Target, small ribosomal subunit protein uS2c from Mesostigma viride: MKSVGLEEMMEAGVHFGHQTRGWNPKMSSYIYGNRNGIHLIDLVQTARLLSEACDFLFNAAKEGKEFLFVGTKSQASDIIASEALRAESHYVNQRWLGGMLTNWSTIKTRIRKLKDLEQKEKNGILDTLPKKEAAVLKRQLYKLRKYLSGLQDMKYLPDVVIIVDQKREINAVKECIKLGIPTISLVDTNCDPTLADLPIPANDDAIRSINLLVSKLADAIYEGQRVK

Starting binder, a 122-residue nanobody: EVQLVESGGRLVRTGGSLRLSCAASGRTDSIYRMGWFRQAPGKEREVVAAIFIKLGLAWHADFVKGRFTISRDNAKNTVYLQMNSLKPEDTAVYYCAARPPGGGFGVPPEYWGQGTQVTVSS

Backbone model:
């Protein structure tokens, strides 16, 4: 696996945290300083923790484990989907629905409905229905596709979950903790790093920062899946 | 409750090897993650390695990576720490620890053993 240098992280803006007054004191050991009212994240620690997370993911992927990428903010949504697919993994990039993991049996039922409606669309059956009835099913298909596309091929609960912006995705974090599922989280200066098994202190708002870090995590999974 | 008993700590020479064991008993079905911590005199306790019991996935701190290996034997409810290429700075009391779900690797677990002394001589 290729490591990420401090200069590359600085160019992506990984070190820019949140305003100082919104910080979580548990992040204090990951903060290097502040500039213009913004905390600066200690990239030496980010590099170390990213390396540890990549090694963990590589070994988990080598053992055939399954992964779920979670990131619903607009800066992360597309990156989460594309990198999860590249790593032959699953994703939630639009909205975390309560119970996506803790009520997996119900979510499986909705995935089956999505597949059924997609088959009806493919076969032209939706176009043979009365106009009002077809519109209802097409709206239902749109919503199911939007929220559940990343889960369609997930047969079992994921073994490891990767989270962009722990504070935004707190309901996903709580479900993972309840189920005993390890989490790797990008944690900005306003996050609680102790909620993640593997926290990565990082700017969770800049597209370049998110893309750099998520792509390296996905690289580790991809490479581990190829060792046999 | 969960009881943890460490064994295997002793004096070894620099470059030597040692294997620590931690046997768990009691309500072991509540254990999510087991690990090894160490505490050198005058220093804070630090996490060395951890293993997710059901998944079998291991994590090692950077300062021991390549030298120490955590493993498990679920049939015996025992976790091991194989320590190779030992250095004087590895001298510490080594604690086995166990936790239910939640918390990062460095967050103190709920269940602790009494510790086993490892001393690495020059």
């Amino acid at each position: 696996m290729k490591s990420v240098g401090l200069e590359e992280m600085m160019e992506a803006g990984v070190h820019f945290g949140h305003q100082t007054r919104g910080w979580n004191p548990k992040m204090s050991s990951y903060i290097y300083g502040n500039r213009n009212g913004i905390h600066l994240i200690d990239l030496v620690q980010t590099a170390r923790l990213l390396s540890e997370a990549c090694d963990f993911l590589f070994n988990a992927a080598k053992e055939g484990k399954e992964f779920l990428f979670v990131g619903t903010k607009s800066q992360a949504s597309d990156i989460i989907a594309s990198e999860a697919l590249r790593a032959e993994s699953h994703y939630v990039n639009q909205r975390w629905l309560g119970g996506m993991l803790t009520n997996w049996s119900t979510i499986k039922t909705r995935i089956r409905k999505l597949k059924d409606l997609e088959q009806k669309e493919k076969n032209g059956i939706l176009d043979t229905l009365p106009k009002k009835e077809a519109a209802v099913l097409k709206r239902q298909l749109y919503k199911l596709r939007k929220y559940l596309s990343g889960l369609q091929d997930m047969k079992y609960l994921p073994d490891v979950v990767i989270i962009v912006d722990q504070k935004r995705e707190i309901n996903a974090v709580k479900e993972c903790i309840k189920l005993g599922i390890p989490t790797i989280s990008l944690v900005d200066t306003n996050c609680d790093p102790t909620l993640a098994d593997l926290p990565i202190p990082a700017n969770d708002d800049a597209i370049r920062s998110i893309n750099l870090l998520v792509s390296k995590l996905a690289d580790a999974i991809y490479e581990g899946q190829r060792v046999k | 409750e969960v009881q943890l008993v460490e064994s295997g700590g002793r004096l070894v020479r620099t470059g030597g090897s040692l294997r620590l064991s931690c046997a768990a008993s009691g309500r072991t079905d509540s254990i999510y993650r087991m690990g090894w911590f160490r505490q050198a005199p005058g220093k804070e306790r630090e996490v060395v390695a951890a293993i997710f019991i059901k998944l079998g996935l291991a994590w090692h701190a950077d300062f021991v990576k390549g030298r120490f290996t955590i493993s498990r034997d679920n049939a015996k409810n025992t976790v091991y720490l194989q320590m190779n290429s030992l250095k004087p700075e590895d001298t510490a009391v080594y604690y086995c620890a166990a936790r239910p779900p939640g918390g990062g690797f460095g967050v103190p677990p709920e269940y602790w053993g009494q510790g086993t002394q490892v001393t690495v001589s020059s």

The site on the target joined a helical face carrying Glu52, Asp55, Phe56 and Ala60 to a patch around Gly180, Pro182, Thr194, Asp197 and Leu198. All structures and binding outcomes here were computed, not measured. Numbering runs sequentially along each chain and follows no antibody scheme. Each step altered the baseline, meaning the best design so far, and changes were carried forward only where stated.

The first step was Y32V + G104A. Binder Tyr32 in CDR1 had rested on target Gly180, and binder Gly104 in CDR3 had shared a backbone hydrogen bond with target Thr194. The model expected binding to fall. It found no reliable pose, and this step could not separate the two changes.

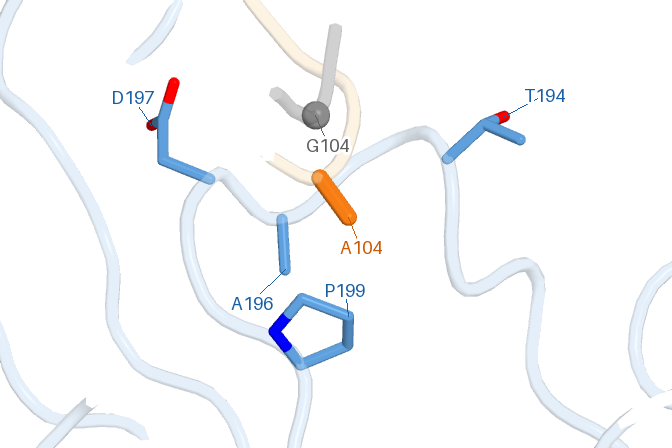
G104A near target Thr194 and Asp197, with the old residue gray, the new one orange and target residues blue. Only one of the repeated predictions is pictured each time, with dashes for its possible hydrogen bonds; only those that persist from model to model count as bonds in the text.

Y32A removed the binder ring that lay against target Gly180. This weakened predicted binding. The complex became uncertain, perhaps because a methyl group could not cover the surface that the ring had.

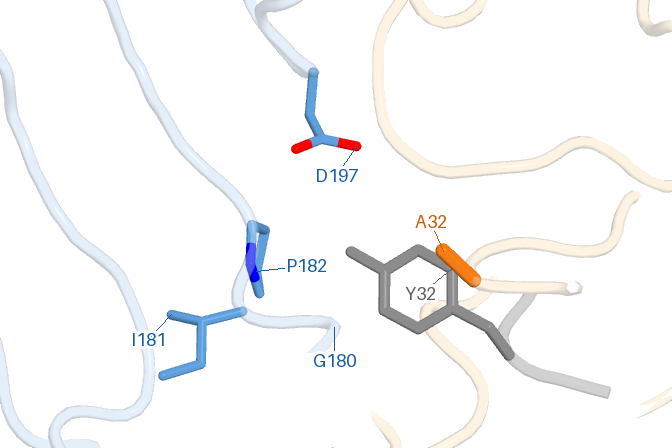
Y32A beside target Gly180, Pro182 and Asp197.

G104R + F105Y replaced the CDR3 glycine bonded to target Thr194 and the phenylalanine touching target Asp197 and Leu198. In the prediction, the pair seemed to hurt binding badly. No dependable pose emerged. Arginine may have crowded the loop, or the added hydroxyl may have been costly to bury.

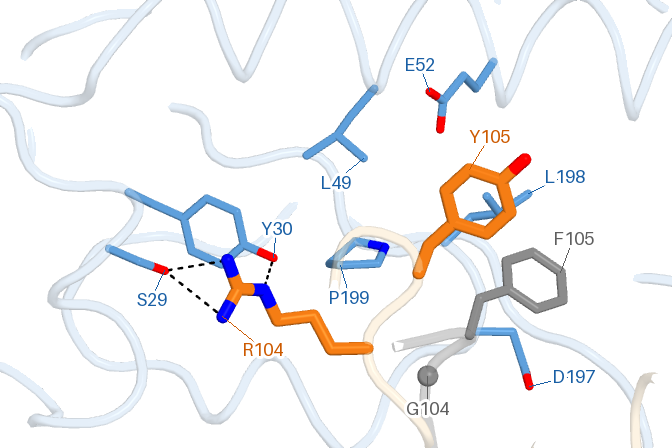
G104R + F105Y with target Tyr30, Asp197 and Leu198.

L57V shortened a CDR2 side chain that contacted target Phe56, Ala60 and Lys65. Modelled binding was about as strong as in the baseline, which stayed in place. Valine kept those neighbors and added target Asn59, while binder Trp59 lost its hydrogen bond to target Glu52. The patch apparently tolerated a smaller hydrophobic residue.

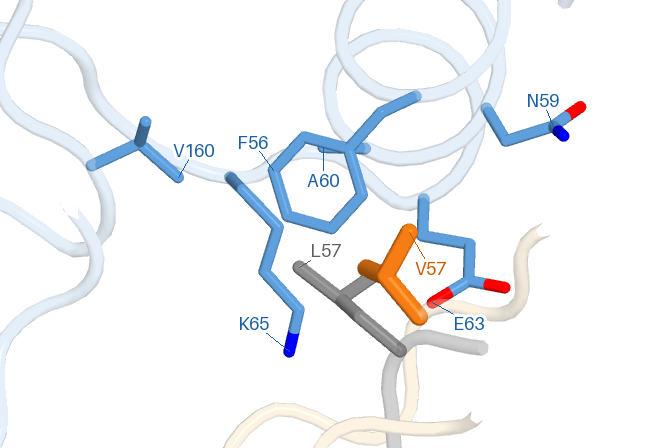
L57V among target Phe56, Asn59, Ala60 and Lys65.

R33Y exchanged the CDR1 arginine that formed a salt bridge with target Asp197. The variant was predicted to associate far less readily than the baseline. It could not be placed with confidence, plausibly because neutral tyrosine left the aspartate without its countercharge.

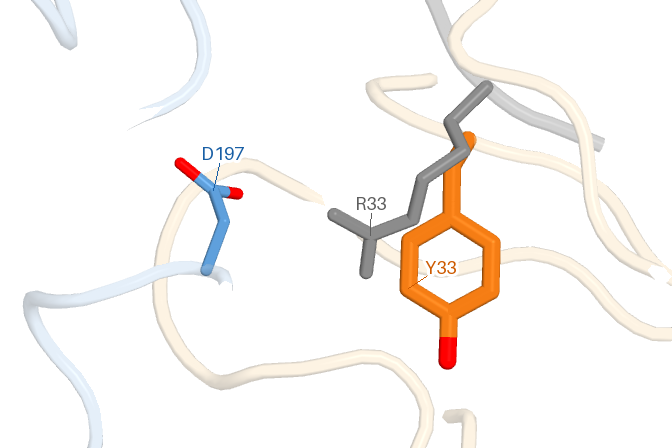
R33Y next to target Asp197.

G103S + G104R altered adjacent CDR3 glycines, the first grazing target Thr194 and Asp197, the second bonded to the backbone of that threonine. The computed verdict was far worse. The pose was again unresolved. Both variants containing G104R had fared badly, suggesting little room for arginine, although it was never tested alone.

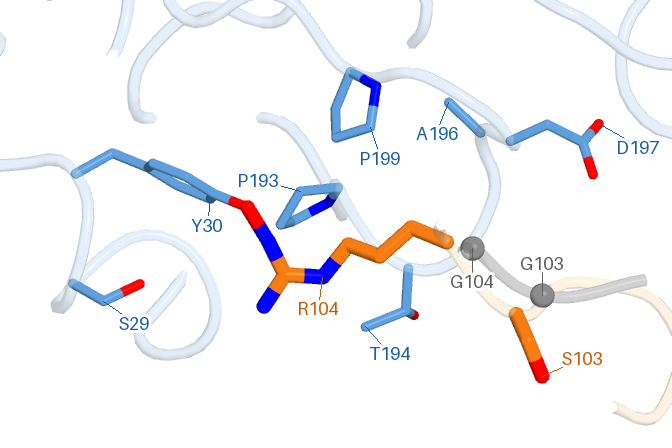
G103S + G104R near target Tyr30, Thr194 and Asp197.

F52K put lysine in place of the CDR2 ring nestled against target Phe56, Pro182 and Asp197. Binding was expected to fall sharply. No convincing complex formed. Despite the nearby aspartate, a flexible, charged chain was probably a poor substitute in this largely nonpolar spot.

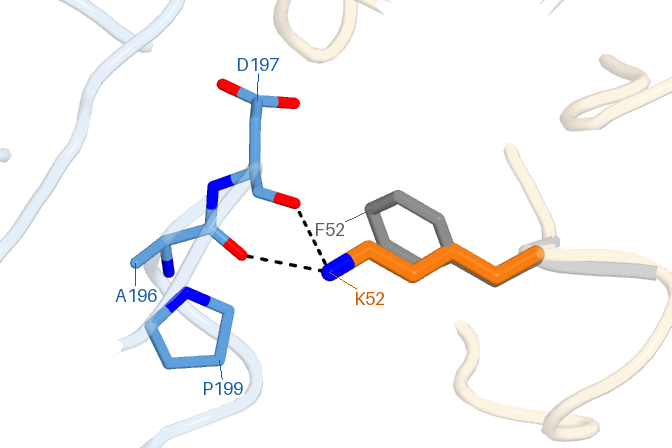
F52K with target Ala196, Asp197 and Pro199, the old binder overlaid on the new pose.

L57V + V107E changed the binder leucine beside target Phe56, Ala60 and Lys65, along with the CDR3 valine resting on target Thr194. Together they greatly weakened predicted binding and left the pose in doubt. Since L57V alone had been neutral, glutamate was the likelier cause, perhaps by bringing negative charge toward the region of target Asp197.

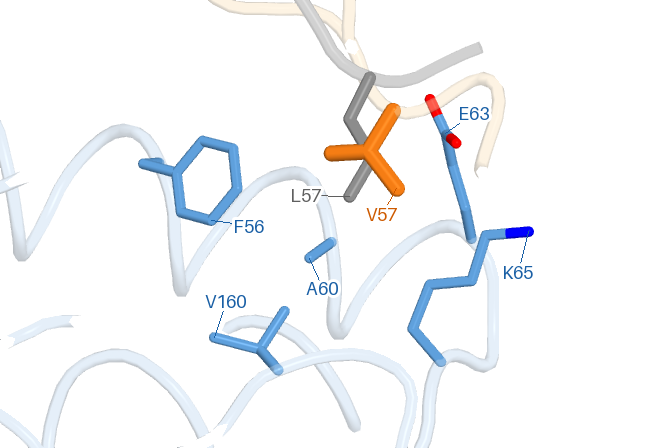
L57V with target Phe56, Ala60 and Lys65.

Y32V, now alone, replaced the binder tyrosine over target Gly180. It seemed to hurt binding in the model, which offered no trustworthy pose. Like alanine, valine presumably lacked the ring's reach. This change could therefore account for the first step's result, leaving the effect of G104A unknown.

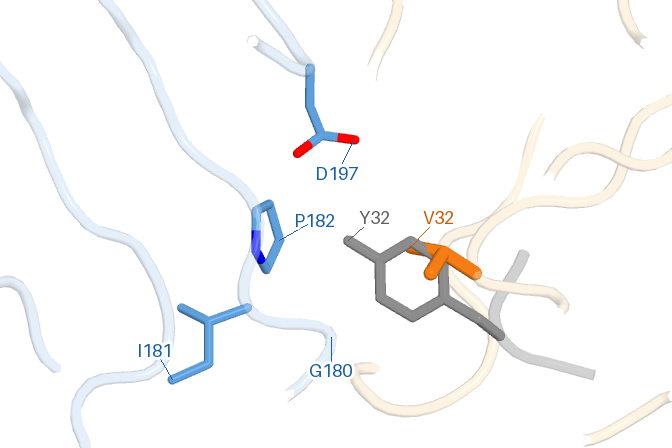
Y32V near target Gly180, Ile181 and Pro182.

L57I moved the branch point of the CDR2 side chain touching target Phe56, Ala60 and Lys65. Predicted binding was stronger, and this variant became the baseline. Isoleucine kept those contacts and reached target Glu63. Elsewhere, binder Tyr32 met target Asp197, although binder Trp59 lost its hydrogen bond and binder Leu55 left target Pro182. Isoleucine may have fitted the helix better than leucine while filling more space than valine.

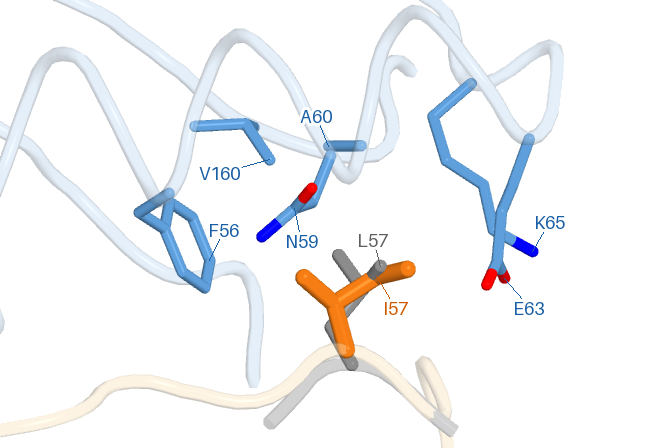
L57I among target Phe56, Ala60, Glu63 and Lys65.

F105M + G106N replaced the CDR3 phenylalanine against target Asp197 and Leu198 and the glycine that brushed target Thr194. The variant was predicted to associate far more readily, and both changes entered the baseline. Binder Met105 stayed against target Leu198 and formed a backbone-to-backbone hydrogen bond with target Asp197, while binder Asn106 had no lasting partner. Binder Asp62 also no longer sat close to the like charges of target Glu52 and Asp55. Flexible methionine may have let the loop settle, or asparagine may have reshaped it, but neither was isolated.

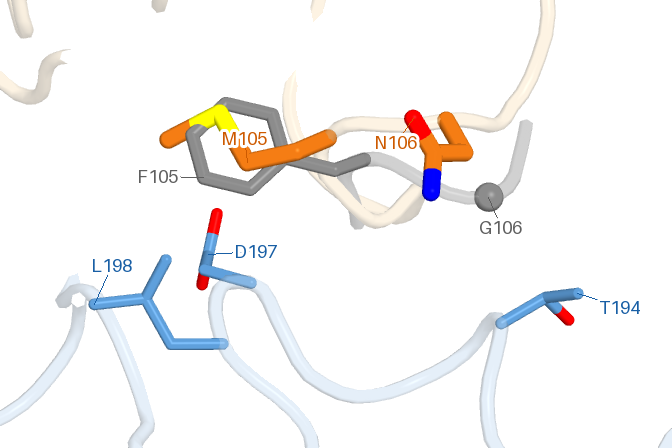
F105M + G106N beside target Thr194, Asp197 and Leu198.

In S30D + L55I, binder Ser30 in CDR1 had lacked a stable target contact, whereas binder Leu55 in CDR2 had touched target Lys65 and Asp159, with a backbone hydrogen bond to the lysine. The prediction was, in short, slightly better, and the baseline took both changes. Binder Asp30 also found no partner, and binder Ile55 kept the hydrogen bond and the aspartate contact but no longer leaned on the lysine. These contacts did not explain the small gain.

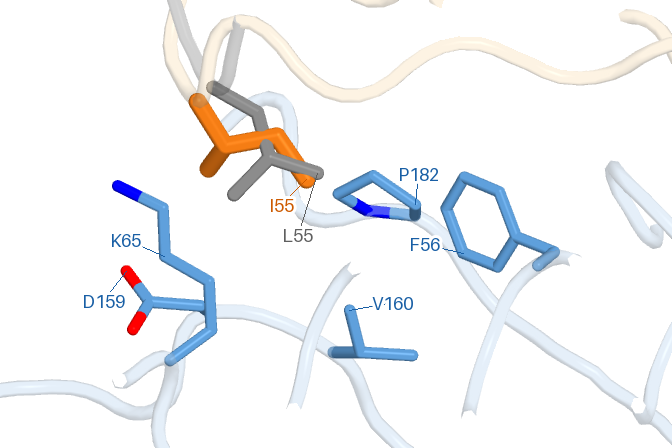
L55I near target Lys65 and Asp159.

G103Q added a side chain where CDR3 skimmed target Thr194, Ala196 and Asp197. The model expected binding to drop steeply and settled on no clear arrangement. The loop probably needed glycine's small size or backbone freedom here.

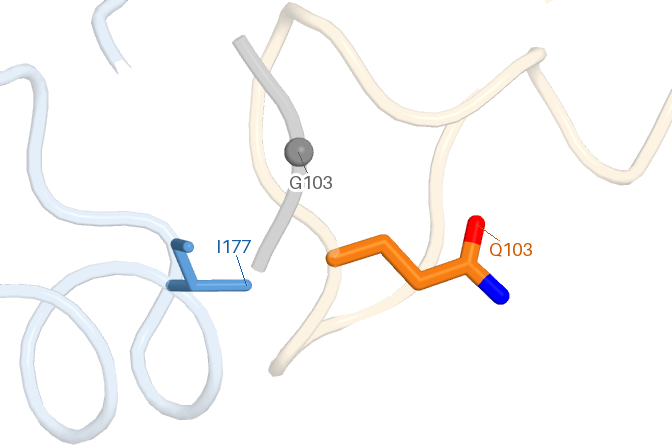
G103Q with target Ile177, the old binder overlaid on the new pose.

G104P + V107L changed two CDR3 residues that met target Thr194, the glycine by a backbone hydrogen bond and the valine by side-chain contact. The pair weakened computed binding. Binder Pro104 touched target Thr194 and Pro199, the hydrogen bond passed to binder Gly103, and binder Leu107 held no consistent contact. Proline, rigid and lacking an amide hydrogen, may have shifted the loop, though leucine could also have contributed.

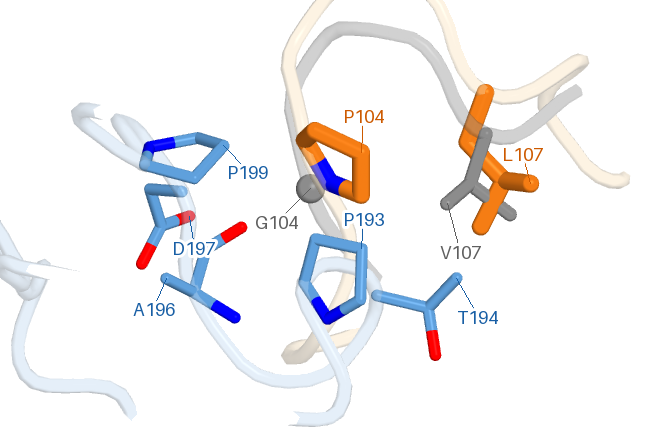
G104P + V107L around target Thr194 and Pro199.

M105S + V107L replaced the binder methionine that engaged target Asp197 and Leu198 and the valine on target Thr194. This appeared to damage modelled binding severely, and no credible pose remained. Serine was probably too small and polar to cover the target leucine, but V107L, shared with the previous step, was also suspect.

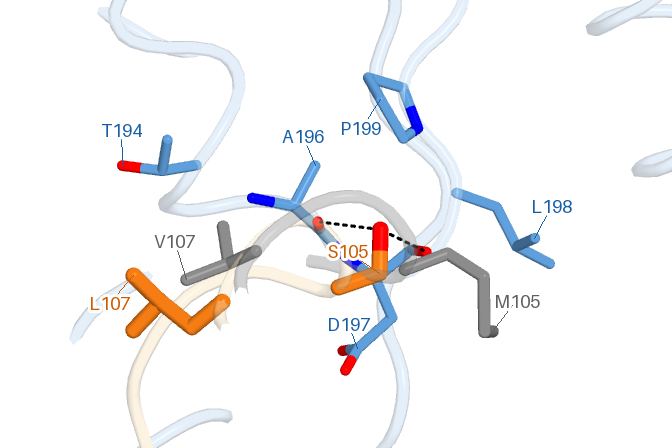
M105S + V107L near target Thr194, Asp197 and Leu198.

Y32V + I57L came next. By then binder Tyr32 touched target Gly180, Pro182 and Asp197 and hydrogen-bonded to that aspartate, while binder Ile57 met target Phe56, Ala60, Glu63 and Lys65. Predicted binding was far weaker than in the baseline. Valine retained only target Gly180, leucine lost target Glu63, and binder Asp62 again approached like charges. Earlier single changes had favored tyrosine and isoleucine, so both losses likely mattered.

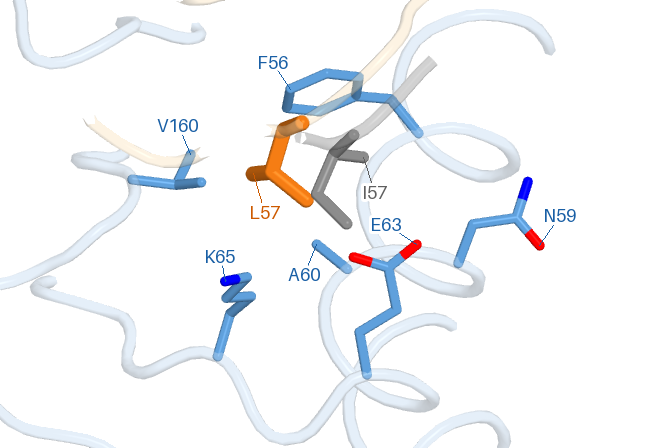
I57L among target Phe56, Ala60, Glu63 and Lys65.

M105L + V107Y exchanged the CDR3 methionine at target Asp197 and Leu198 and the valine beside target Thr194. The variant was expected to associate much less readily than the baseline. Yet binder Leu105 kept the backbone bond, and binder Tyr107 touched target Thr194 and hydrogen-bonded to target Lys26. The cost may have arisen elsewhere, as binder Trp59 lost contact with target Glu52 and Phe56.

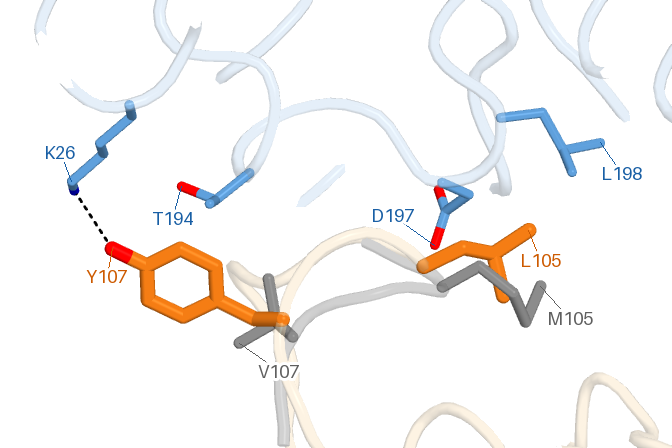
M105L + V107Y with target Lys26, Thr194, Asp197 and Leu198.

F52I + G102V altered the CDR2 ring against target Phe56, Pro182 and Asp197 and a CDR3 glycine in faint contact with target Ile177 and Thr194. Put briefly, the prediction was far worse. The binder had no well-defined placement. Losing the ring may have hurt, as with F52K, but valine could also have strained CDR3.

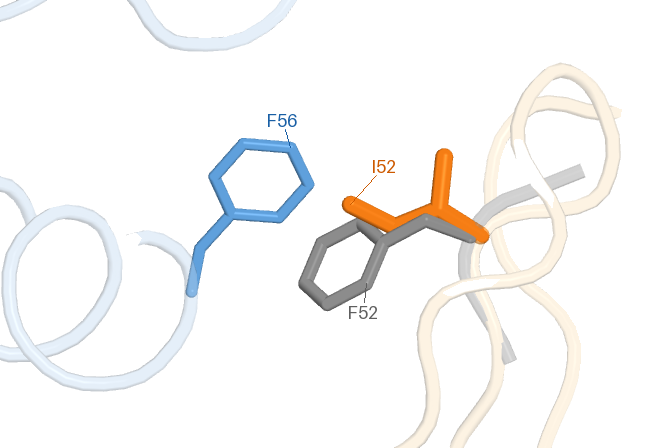
F52I with target Phe56, the old binder overlaid on the new pose.

The best design overall carried S30D + L55I + L57I + F105M + G106N. Its modelled interface was confident, and its predicted binding was far better than at the start.

Final sequence: EVQLVESGGRLVRTGGSLRLSCAASGRTDDIYRMGWFRQAPGKEREVVAAIFIKIGIAWHADFVKGRFTISRDNAKNTVYLQMNSLKPEDTAVYYCAARPPGGGMNVPPEYWGQGTQVTVSS

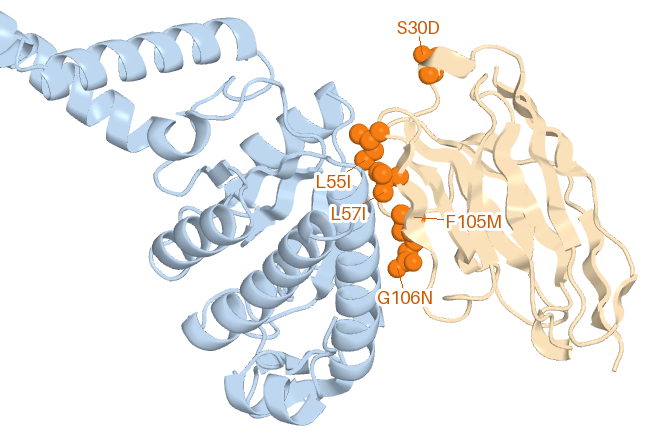
The whole final complex, with the target pale blue, the binder pale orange and side chains that differ from the start as orange spheres.

The predictions favored a binder that surrounded target Asp197, with a positive Arg33 for the salt bridge, aromatic Tyr32 and Phe52 that also covered target Pro182, and a backbone bond from flexible, nonpolar Met105, introduced together with Asn106. Against the helix bearing target Phe56, they preferred isoleucine at binder position 57 to leucine or valine. Binder Trp59 supported that face, as did a salt bridge from framework Lys65 to target Asp55, though neither was varied. Near target Thr194, they favored a compact CDR3 retaining Gly103, Gly104 and Val107, with only Gly103 tested alone. They disfavored shrinking binder Tyr32, removing the charge of Arg33 or putting a charge at Phe52, and every variant that enlarged binder positions 102 to 104 or 107 fared worse, even when it gained new contacts.